The target is a phage tail protein from Pseudomonas protegens.

Target sequence: MADRYYLEVAEDSRVLFRFDNVVNRGSIPDSAKPVSPEVFAKTLERREGVPYLLEDGSIEFKLLSGMTPDERQARMERAWRDNELLRTGGLRDRHRDEAEIGIASTLSDDQYSELLGYIQALRAWPQSEYFPLIEHRPAPPFWLAEQTQ

Starting binder sequence: SPKRLVKRAYRKGKSLSEAIDIALEYLKDNGLDTEENIAFVYIFAHNFYHAMDYYGYEGPFDDDDQ

A model of the two together, with the target as the first chain:
Amino acid sequence: MADRYYLEVAEDSRVLFRFDNVVNRGSIPDSAKPVSPEVFAKTLERREGVPYLLEDGSIEFKLLSGMTPDERQARMERAWRDNELLRTGGLRDRHRDEAEIGIASTLSDDQYSELLGYIQALRAWPQSEYFPLIEHRPAPPFWLAEQTQ
Amino acid sequence: SPKRLVKRAYRKGKSLSEAIDIALEYLKDNGLDTEENIAFVYIFAHNFYHAMDYYGYEGPFDDDDQ
Repeated sequence: MADRYYLEVAEDSRVLFRFDNVVNRGSIPDSAKPVSPEVFAKTLERREGVPYLLEDGSIEFKLLSGMTPDERQARMERAWRDNELLRTGGLRDRHRDEAEIGIASTLSDDQYSELLGYIQALRAWPQSEYFPLIEHRPAPPFWLAEQTQ
Repeated sequence: SPKRLVKRAYRKGKSLSEAIDIALEYLKDNGLDTEENIAFVYIFAHNFYHAMDYYGYEGPFDDDDQ
């Protein structure tokens, strides 16, 4: 670990993760590339676009203004899925807490099983061949719509 | 905590830039705006937003969700 700053990049050179040995103190994956302080700082600039680590070692921000309608819809649909995971995760955590301390469960065993199945379908939704078509979203258990109030 | 503010901003649909500003304002308002804390906010926010946008969760490298 001789270097302070590292970048994890995708196959297309898009910057995925930034690591700073001094500030973060976490494990740095073997695939992360050491970079100069100047290059690392460039990736933290608050500008439009996504940083790419070019072959010559420089950073280029590529604007997403050319994002296709399909790519935009996929981002919106992922946001919907994330909100559903937040909502259902709270119900799952509550059930686990109730079971651990031995008090009466808010959900029946069947409802909890259905909840876990829905959560798994939500996690898998971005890999579905129908993603991001809204009409093919995982369907929540019917009782869940009644419980979100 | 600046981590929680960034995560909350993401859940509310705020941009990365907005999340950073919210967390930096918290640091400033509480007298915590040291160079190290500011750097942490920038690094954490960028990594978290990317993980959420491309993996739909905190990422394969973030096993310590508190």

All structures and outcomes here come from computed predictions of the interface, not from measurements.

The first variant puts Y42E in helix 3 of the binder and ranks higher than the starting design. With tyrosine, the binder cannot be placed on the target with any confidence; with glutamate it finds a pose, although E42 only grazes target L44. Such a light contact does not explain the gain, but a charged side chain may suit the edge of the interface better than an aromatic ring. This variant becomes the parent sequence.

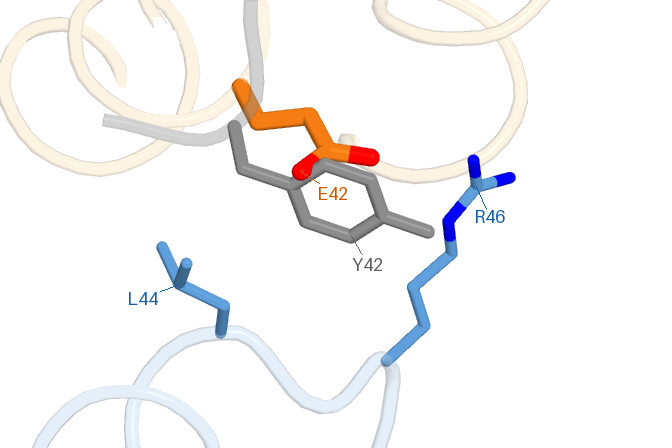
Y42E near target L44 and R46, with the old side chain in gray, the new one in orange and target residues in blue. In every panel, a dashed line is a polar contact in that particular model; a bond that most other predictions lack is treated as absent in the text.

S17E, in helix 2, is predicted to destabilize the complex and is dropped. Binder S17 hydrogen bonds to target R46 through both its backbone and its side chain, whereas the variant has no dependable pose. Glutamate might seem a natural partner for arginine, but the longer side chain probably cannot reproduce the close geometry of serine.

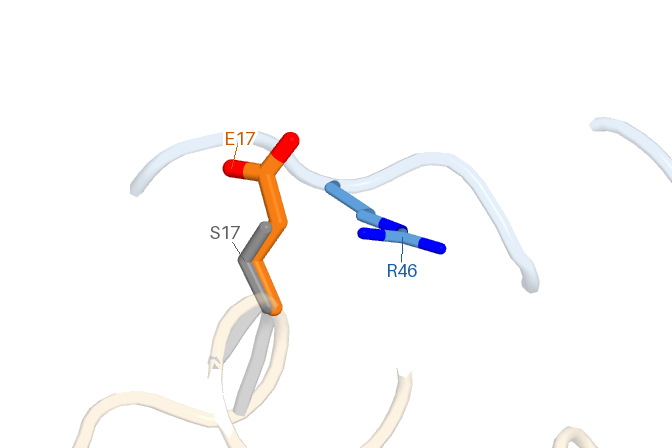
S17E beside target R46, with the variant laid onto the pose of the parent sequence.

With P60N, in the loop after helix 3, predicted binding is improved. Neither proline nor asparagine makes a lasting contact with the target, yet the binder shifts and its H50 comes away from target L16. The contacts do not account for the improvement, though releasing the backbone from the proline ring may let the loop settle more comfortably. P60N is carried forward.

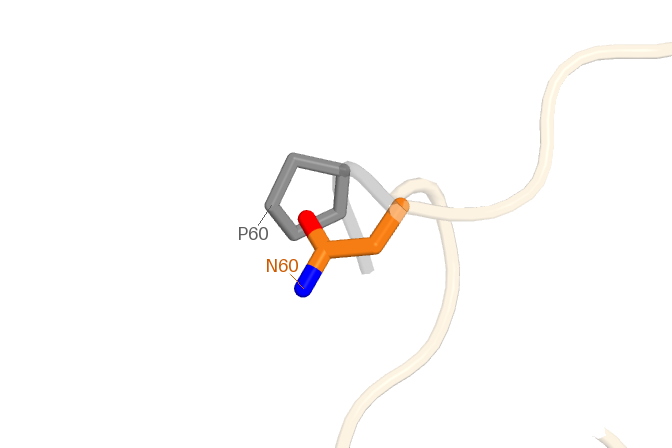
P60N, with the old binder laid onto the new pose and no target residue close enough to draw.

H50A, in helix 3, scores above the parent sequence and is kept. The histidine hydrogen bonds to target R18 and leans on target P51, while the alanine sits against target L16. As the pose adjusts, binder D53 gains a salt bridge to target R14 and binder Y54 meets target A10. The likely reading is that a methyl group suits the leucine surface and lets the next turn of the helix engage.

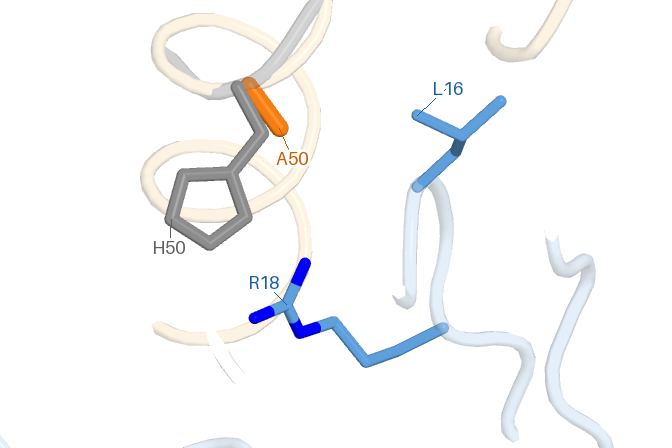
H50A with target L16 and R18, the old binder laid onto the new pose.

I43H, further back along helix 3, ranks lower. The isoleucine rests against target R18, D20 and F40; histidine keeps D20 and F40 but exchanges R18 for target L44, and the binder moves. A flat, polar ring seems a poor substitute for a branched hydrocarbon next to the phenylalanine, and I43 stays.

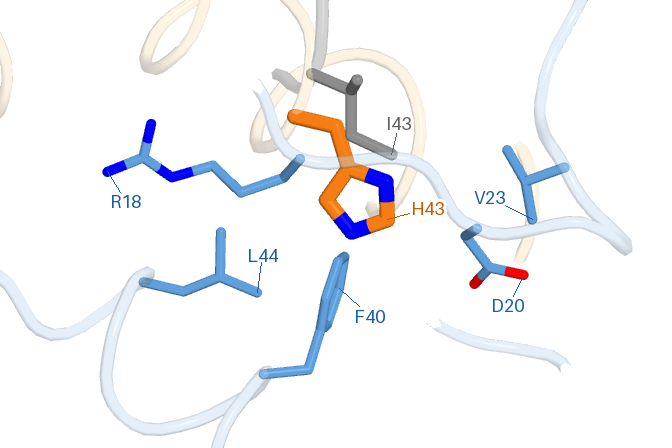
I43H among target R18, D20, V23, F40 and L44.

I43K, at the same position, scores far below the parent sequence. Where isoleucine nestles among target R18, D20 and F40, lysine leaves the binder without a convincing placement. It could in principle pair with D20, but partly burying a positive charge near R18 and F40 presumably costs much more than that would return.

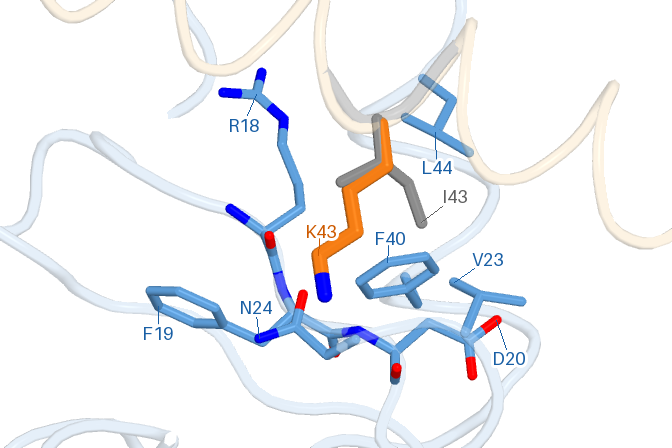
I43K laid onto the pose of the parent sequence, with target R18, F19, D20, V23, N24, F40 and L44.

K14S, in the loop between helices 1 and 2, leaves predicted binding essentially unchanged. The lysine just brushes target M76, and serine has no consistent partner. The salt bridge from binder D53 to target R14 also disappears, which suggests that this pair is not decisive by itself. The mutation is not kept.

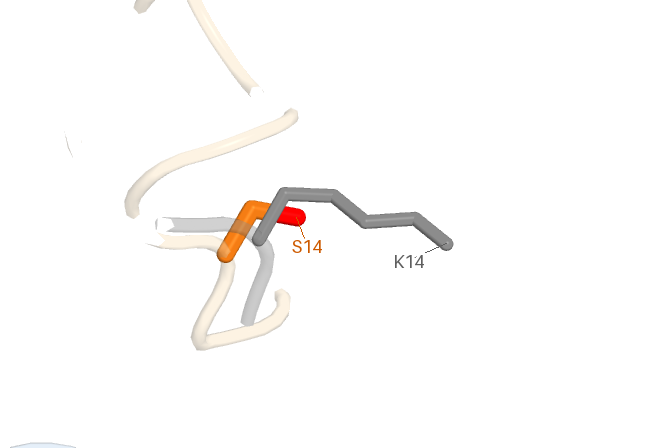
K14S, with no target residue near enough to be shown.

A51E, in helix 3, ranks about level with the parent sequence and is set aside. Both side chains lie against target F17, although in the variant binder I43 loses touch with target D20, and binder F61 with target F17. Glutamate may be tolerated because its methylene groups can meet the ring while its charge points toward solvent.

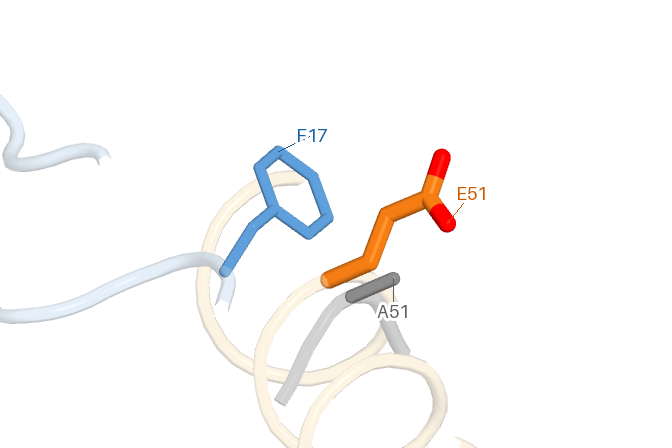
A51E next to target F17.

R8L, in helix 1, makes no appreciable difference to the ranking. The pose shifts, but neither arginine nor leucine engages the target steadily, so the added hydrophobic surface apparently has nothing there to cover. The parent sequence retains R8.

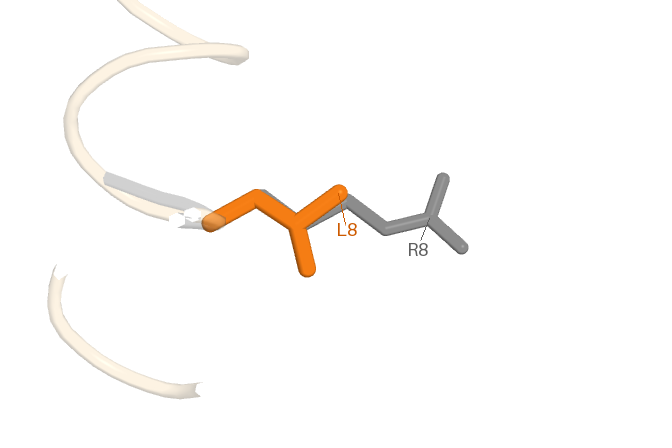
R8L, with the old binder laid onto the new pose and no target residue within drawing range.

A51S, in helix 3, is predicted to stabilize the complex. Serine keeps the contact that alanine makes with target F17, and binder N47, a turn away, now settles against target R18. The small hydroxyl may subtly change how the helix lies on this target strand, though no hydrogen bond from it to the target is seen. A51S joins the parent sequence.

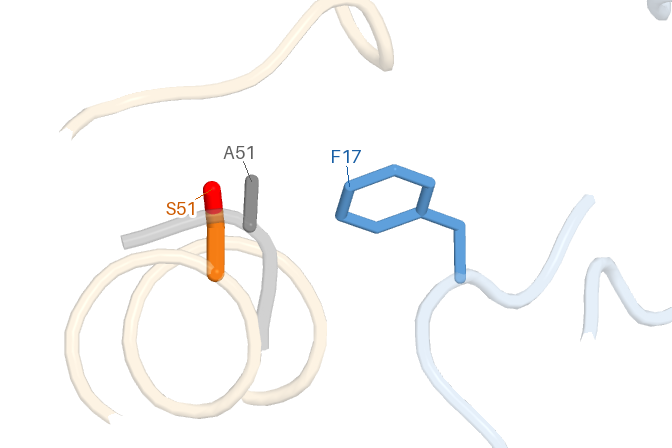
A51S alongside target F17.

E36A, near the start of helix 3, is expected neither to help nor to hurt. Shortening the side chain reduces its contact with target V23 to a glancing one, while binder D64 picks up a salt bridge with target R25. The loss and the gain may cancel, and E36 is retained.

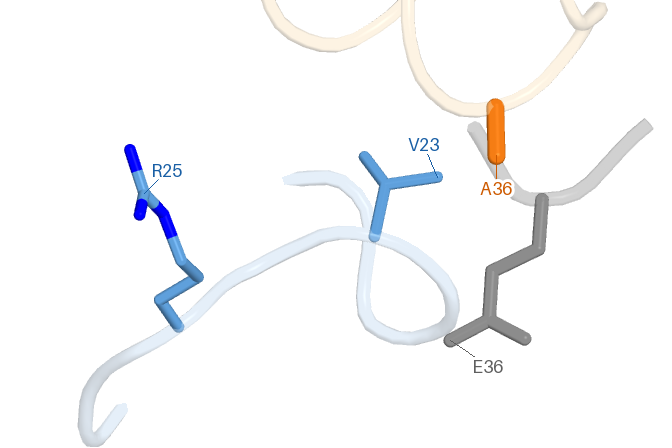
E36A with target V23 and R25.

With S51M, in helix 3, predicted binding is reduced. Methionine still touches target F17, but binder F61 loses its hold on target F19. The long side chain may disturb the way the binder's loop lies on this strand. Since glutamate roughly matches alanine here, size is unlikely to be the whole explanation, and the preference may be for serine in particular. S51 stays.

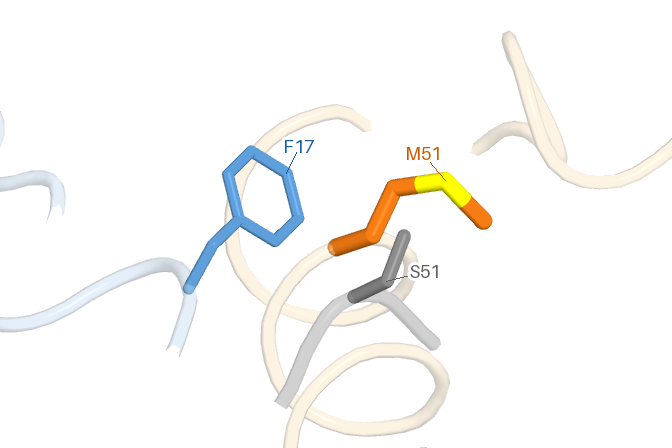
S51M against target F17.

H46S, in the middle of helix 3, is expected to hurt and is discarded. Histidine contacts target R18 and L44 and hydrogen bonds to the L44 backbone, whereas serine reaches only R18. The binder repositions, bringing its Y10 and K14 to target R72 and its R11 to target I134. In exchange it gives up the backbone hydrogen bond from its S17 to target R46, the salt bridge from D53 to target R14, and the contact of F61 with target F19. The reach of histidine appears to hold the binder in register, and the new contacts do not seem to compensate.

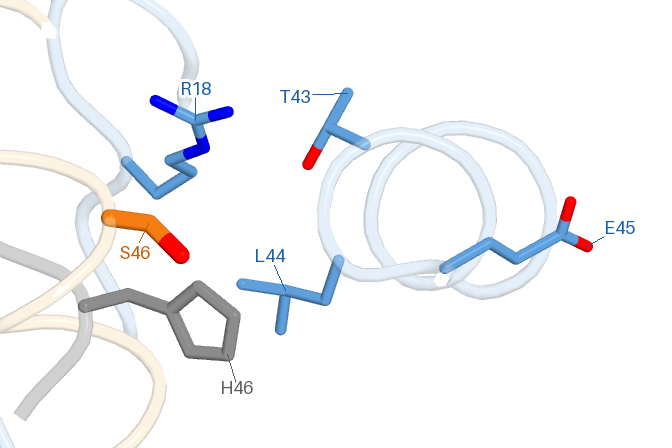
H46S with target R18, T43, L44 and E45.

G59R, in the loop after helix 3, scores much the same as the parent sequence. Arginine lies against target F17, which glycine only skims, and binder F61 gains a backbone-to-backbone hydrogen bond with target S27 and a contact with target P29. Why these additions bring no benefit is unclear; losing the backbone freedom of glycine may offset them. The mutation is not adopted.

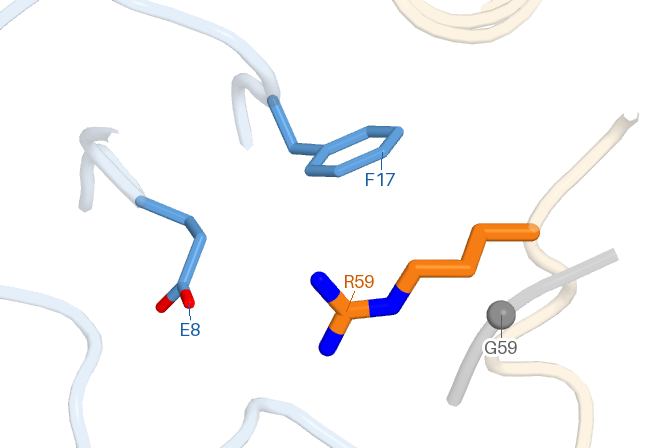
G59R near target E8 and F17.

Predicted binding is about unchanged by N37H, early in helix 3. Asparagine makes only a marginal contact with target R25, and histidine makes no persistent one as the pose shifts. This position seems to contribute little to the interface, and it remains asparagine.

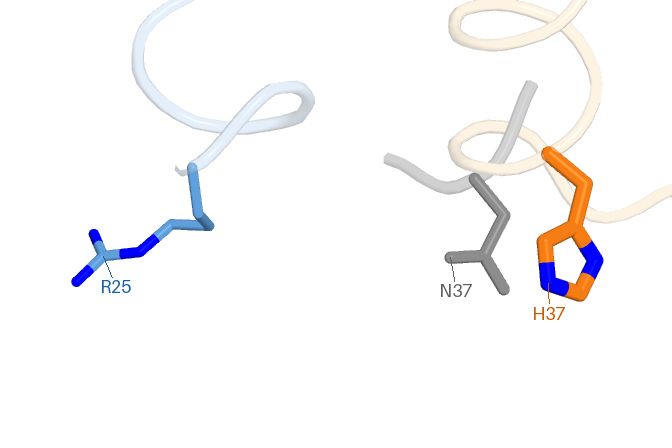
N37H with target R25.

R11D reverses a charge in helix 1 and ranks on a par with the parent sequence. A faint contact with target N83 gives way to equally faint ones with target I134 and R137, and binder F61 parts from target F19. Aspartate forms no salt bridge with R137, so the position is probably too peripheral for its charge to matter. R11 is left in place.

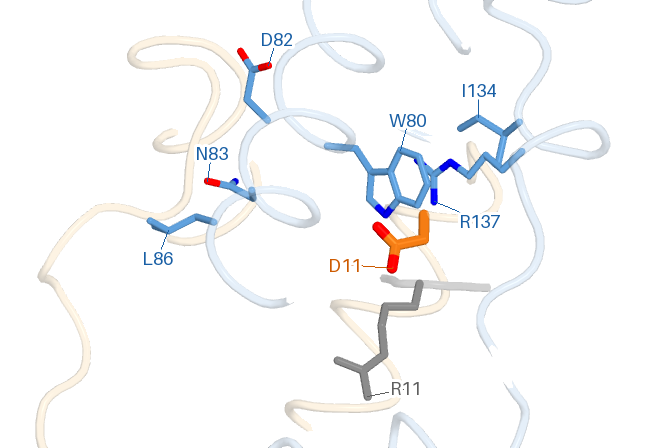
R11D with target W80, D82, N83, L86, I134 and R137.

I43F, in helix 3, is predicted to destabilize the complex severely and is rejected. Phenylalanine still meets target R18, but it contacts target V23 and N24 in place of D20 and F40. The ring is probably too large for the space that isoleucine fills. Taken with histidine and lysine, this suggests that the site selects for shape as well as hydrophobicity.

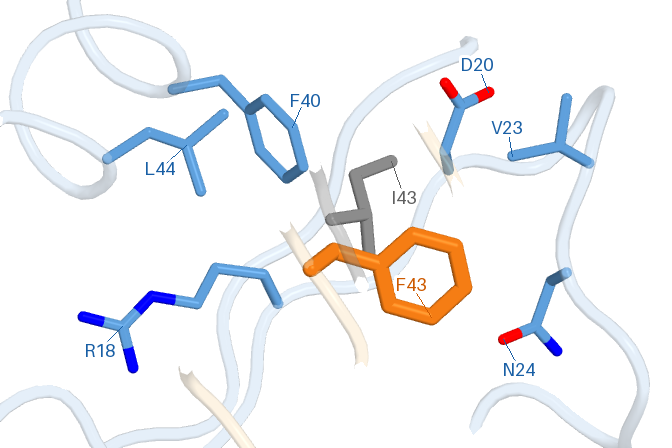
I43F among target R18, D20, V23, N24, F40 and L44.

G56E, in the loop just past helix 3, scores below the parent sequence and is not kept. Glycine lightly touches target D82, while glutamate finds no stable partner. The binder shifts, losing the salt bridge from its D53 to target R14 and the contacts of its Y55 with target L16 and its F61 with target F17. The turn out of the helix may need glycine, or the new carboxylate may be repelled by target D82.

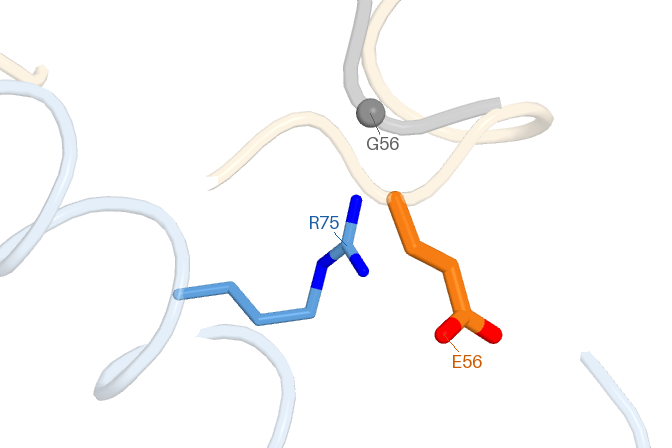
G56E with target R75, the old binder laid onto the new pose.

The best design overall carries Y42E, H50A, A51S and P60N. It ranks far above the starting design, and its interface is predicted with confidence.

Final binder sequence: SPKRLVKRAYRKGKSLSEAIDIALEYLKDNGLDTEENIAFVEIFAHNFYASMDYYGYEGNFDDDDQ

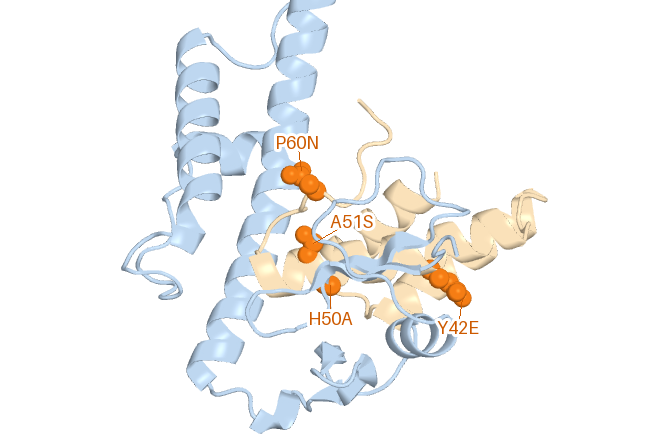
The whole final complex, with the target in pale blue, the binder in pale orange and the side chains that differ from the start as orange spheres.

Against this target, the predictions favor a helix laid along the strand from target L16 to D20. At its center they prefer a branched, aliphatic isoleucine at binder position 43, against target R18, D20 and F40, and a histidine at 46 that can reach the backbone of target L44. Binder N47 adds a hydrogen bond to the backbone of target R18. Further along, small side chains do best, with alanine at 50 facing target L16 and serine at 51 facing target F17. The binder's aromatic Y54, Y55 and F61 cover the hydrophobic side chains of that strand, and its D53 pairs with target R14. From helix 2, binder S17, I20 and D21 hold target R46 by hydrogen bonding, nonpolar contact and a salt bridge, respectively. Of these, N47, D53, Y54, Y55, F61, I20 and D21 are never mutated, so their roles rest on the modelled contacts.

Around that core, the predictions favor glutamate over tyrosine at binder position 42, asparagine over proline at 60, and glycine over glutamate at 56, although these residues make little or no contact. They argue most strongly against lysine or phenylalanine at 43, and also against histidine there, glutamate at 17, serine at 46 and methionine at 51. The mutations tried at 8, 11, 14, 36, 37 and 59 bring no predicted gain, even where they add contacts, so a close fit along the strand appears to matter more than extending the interface at its edges.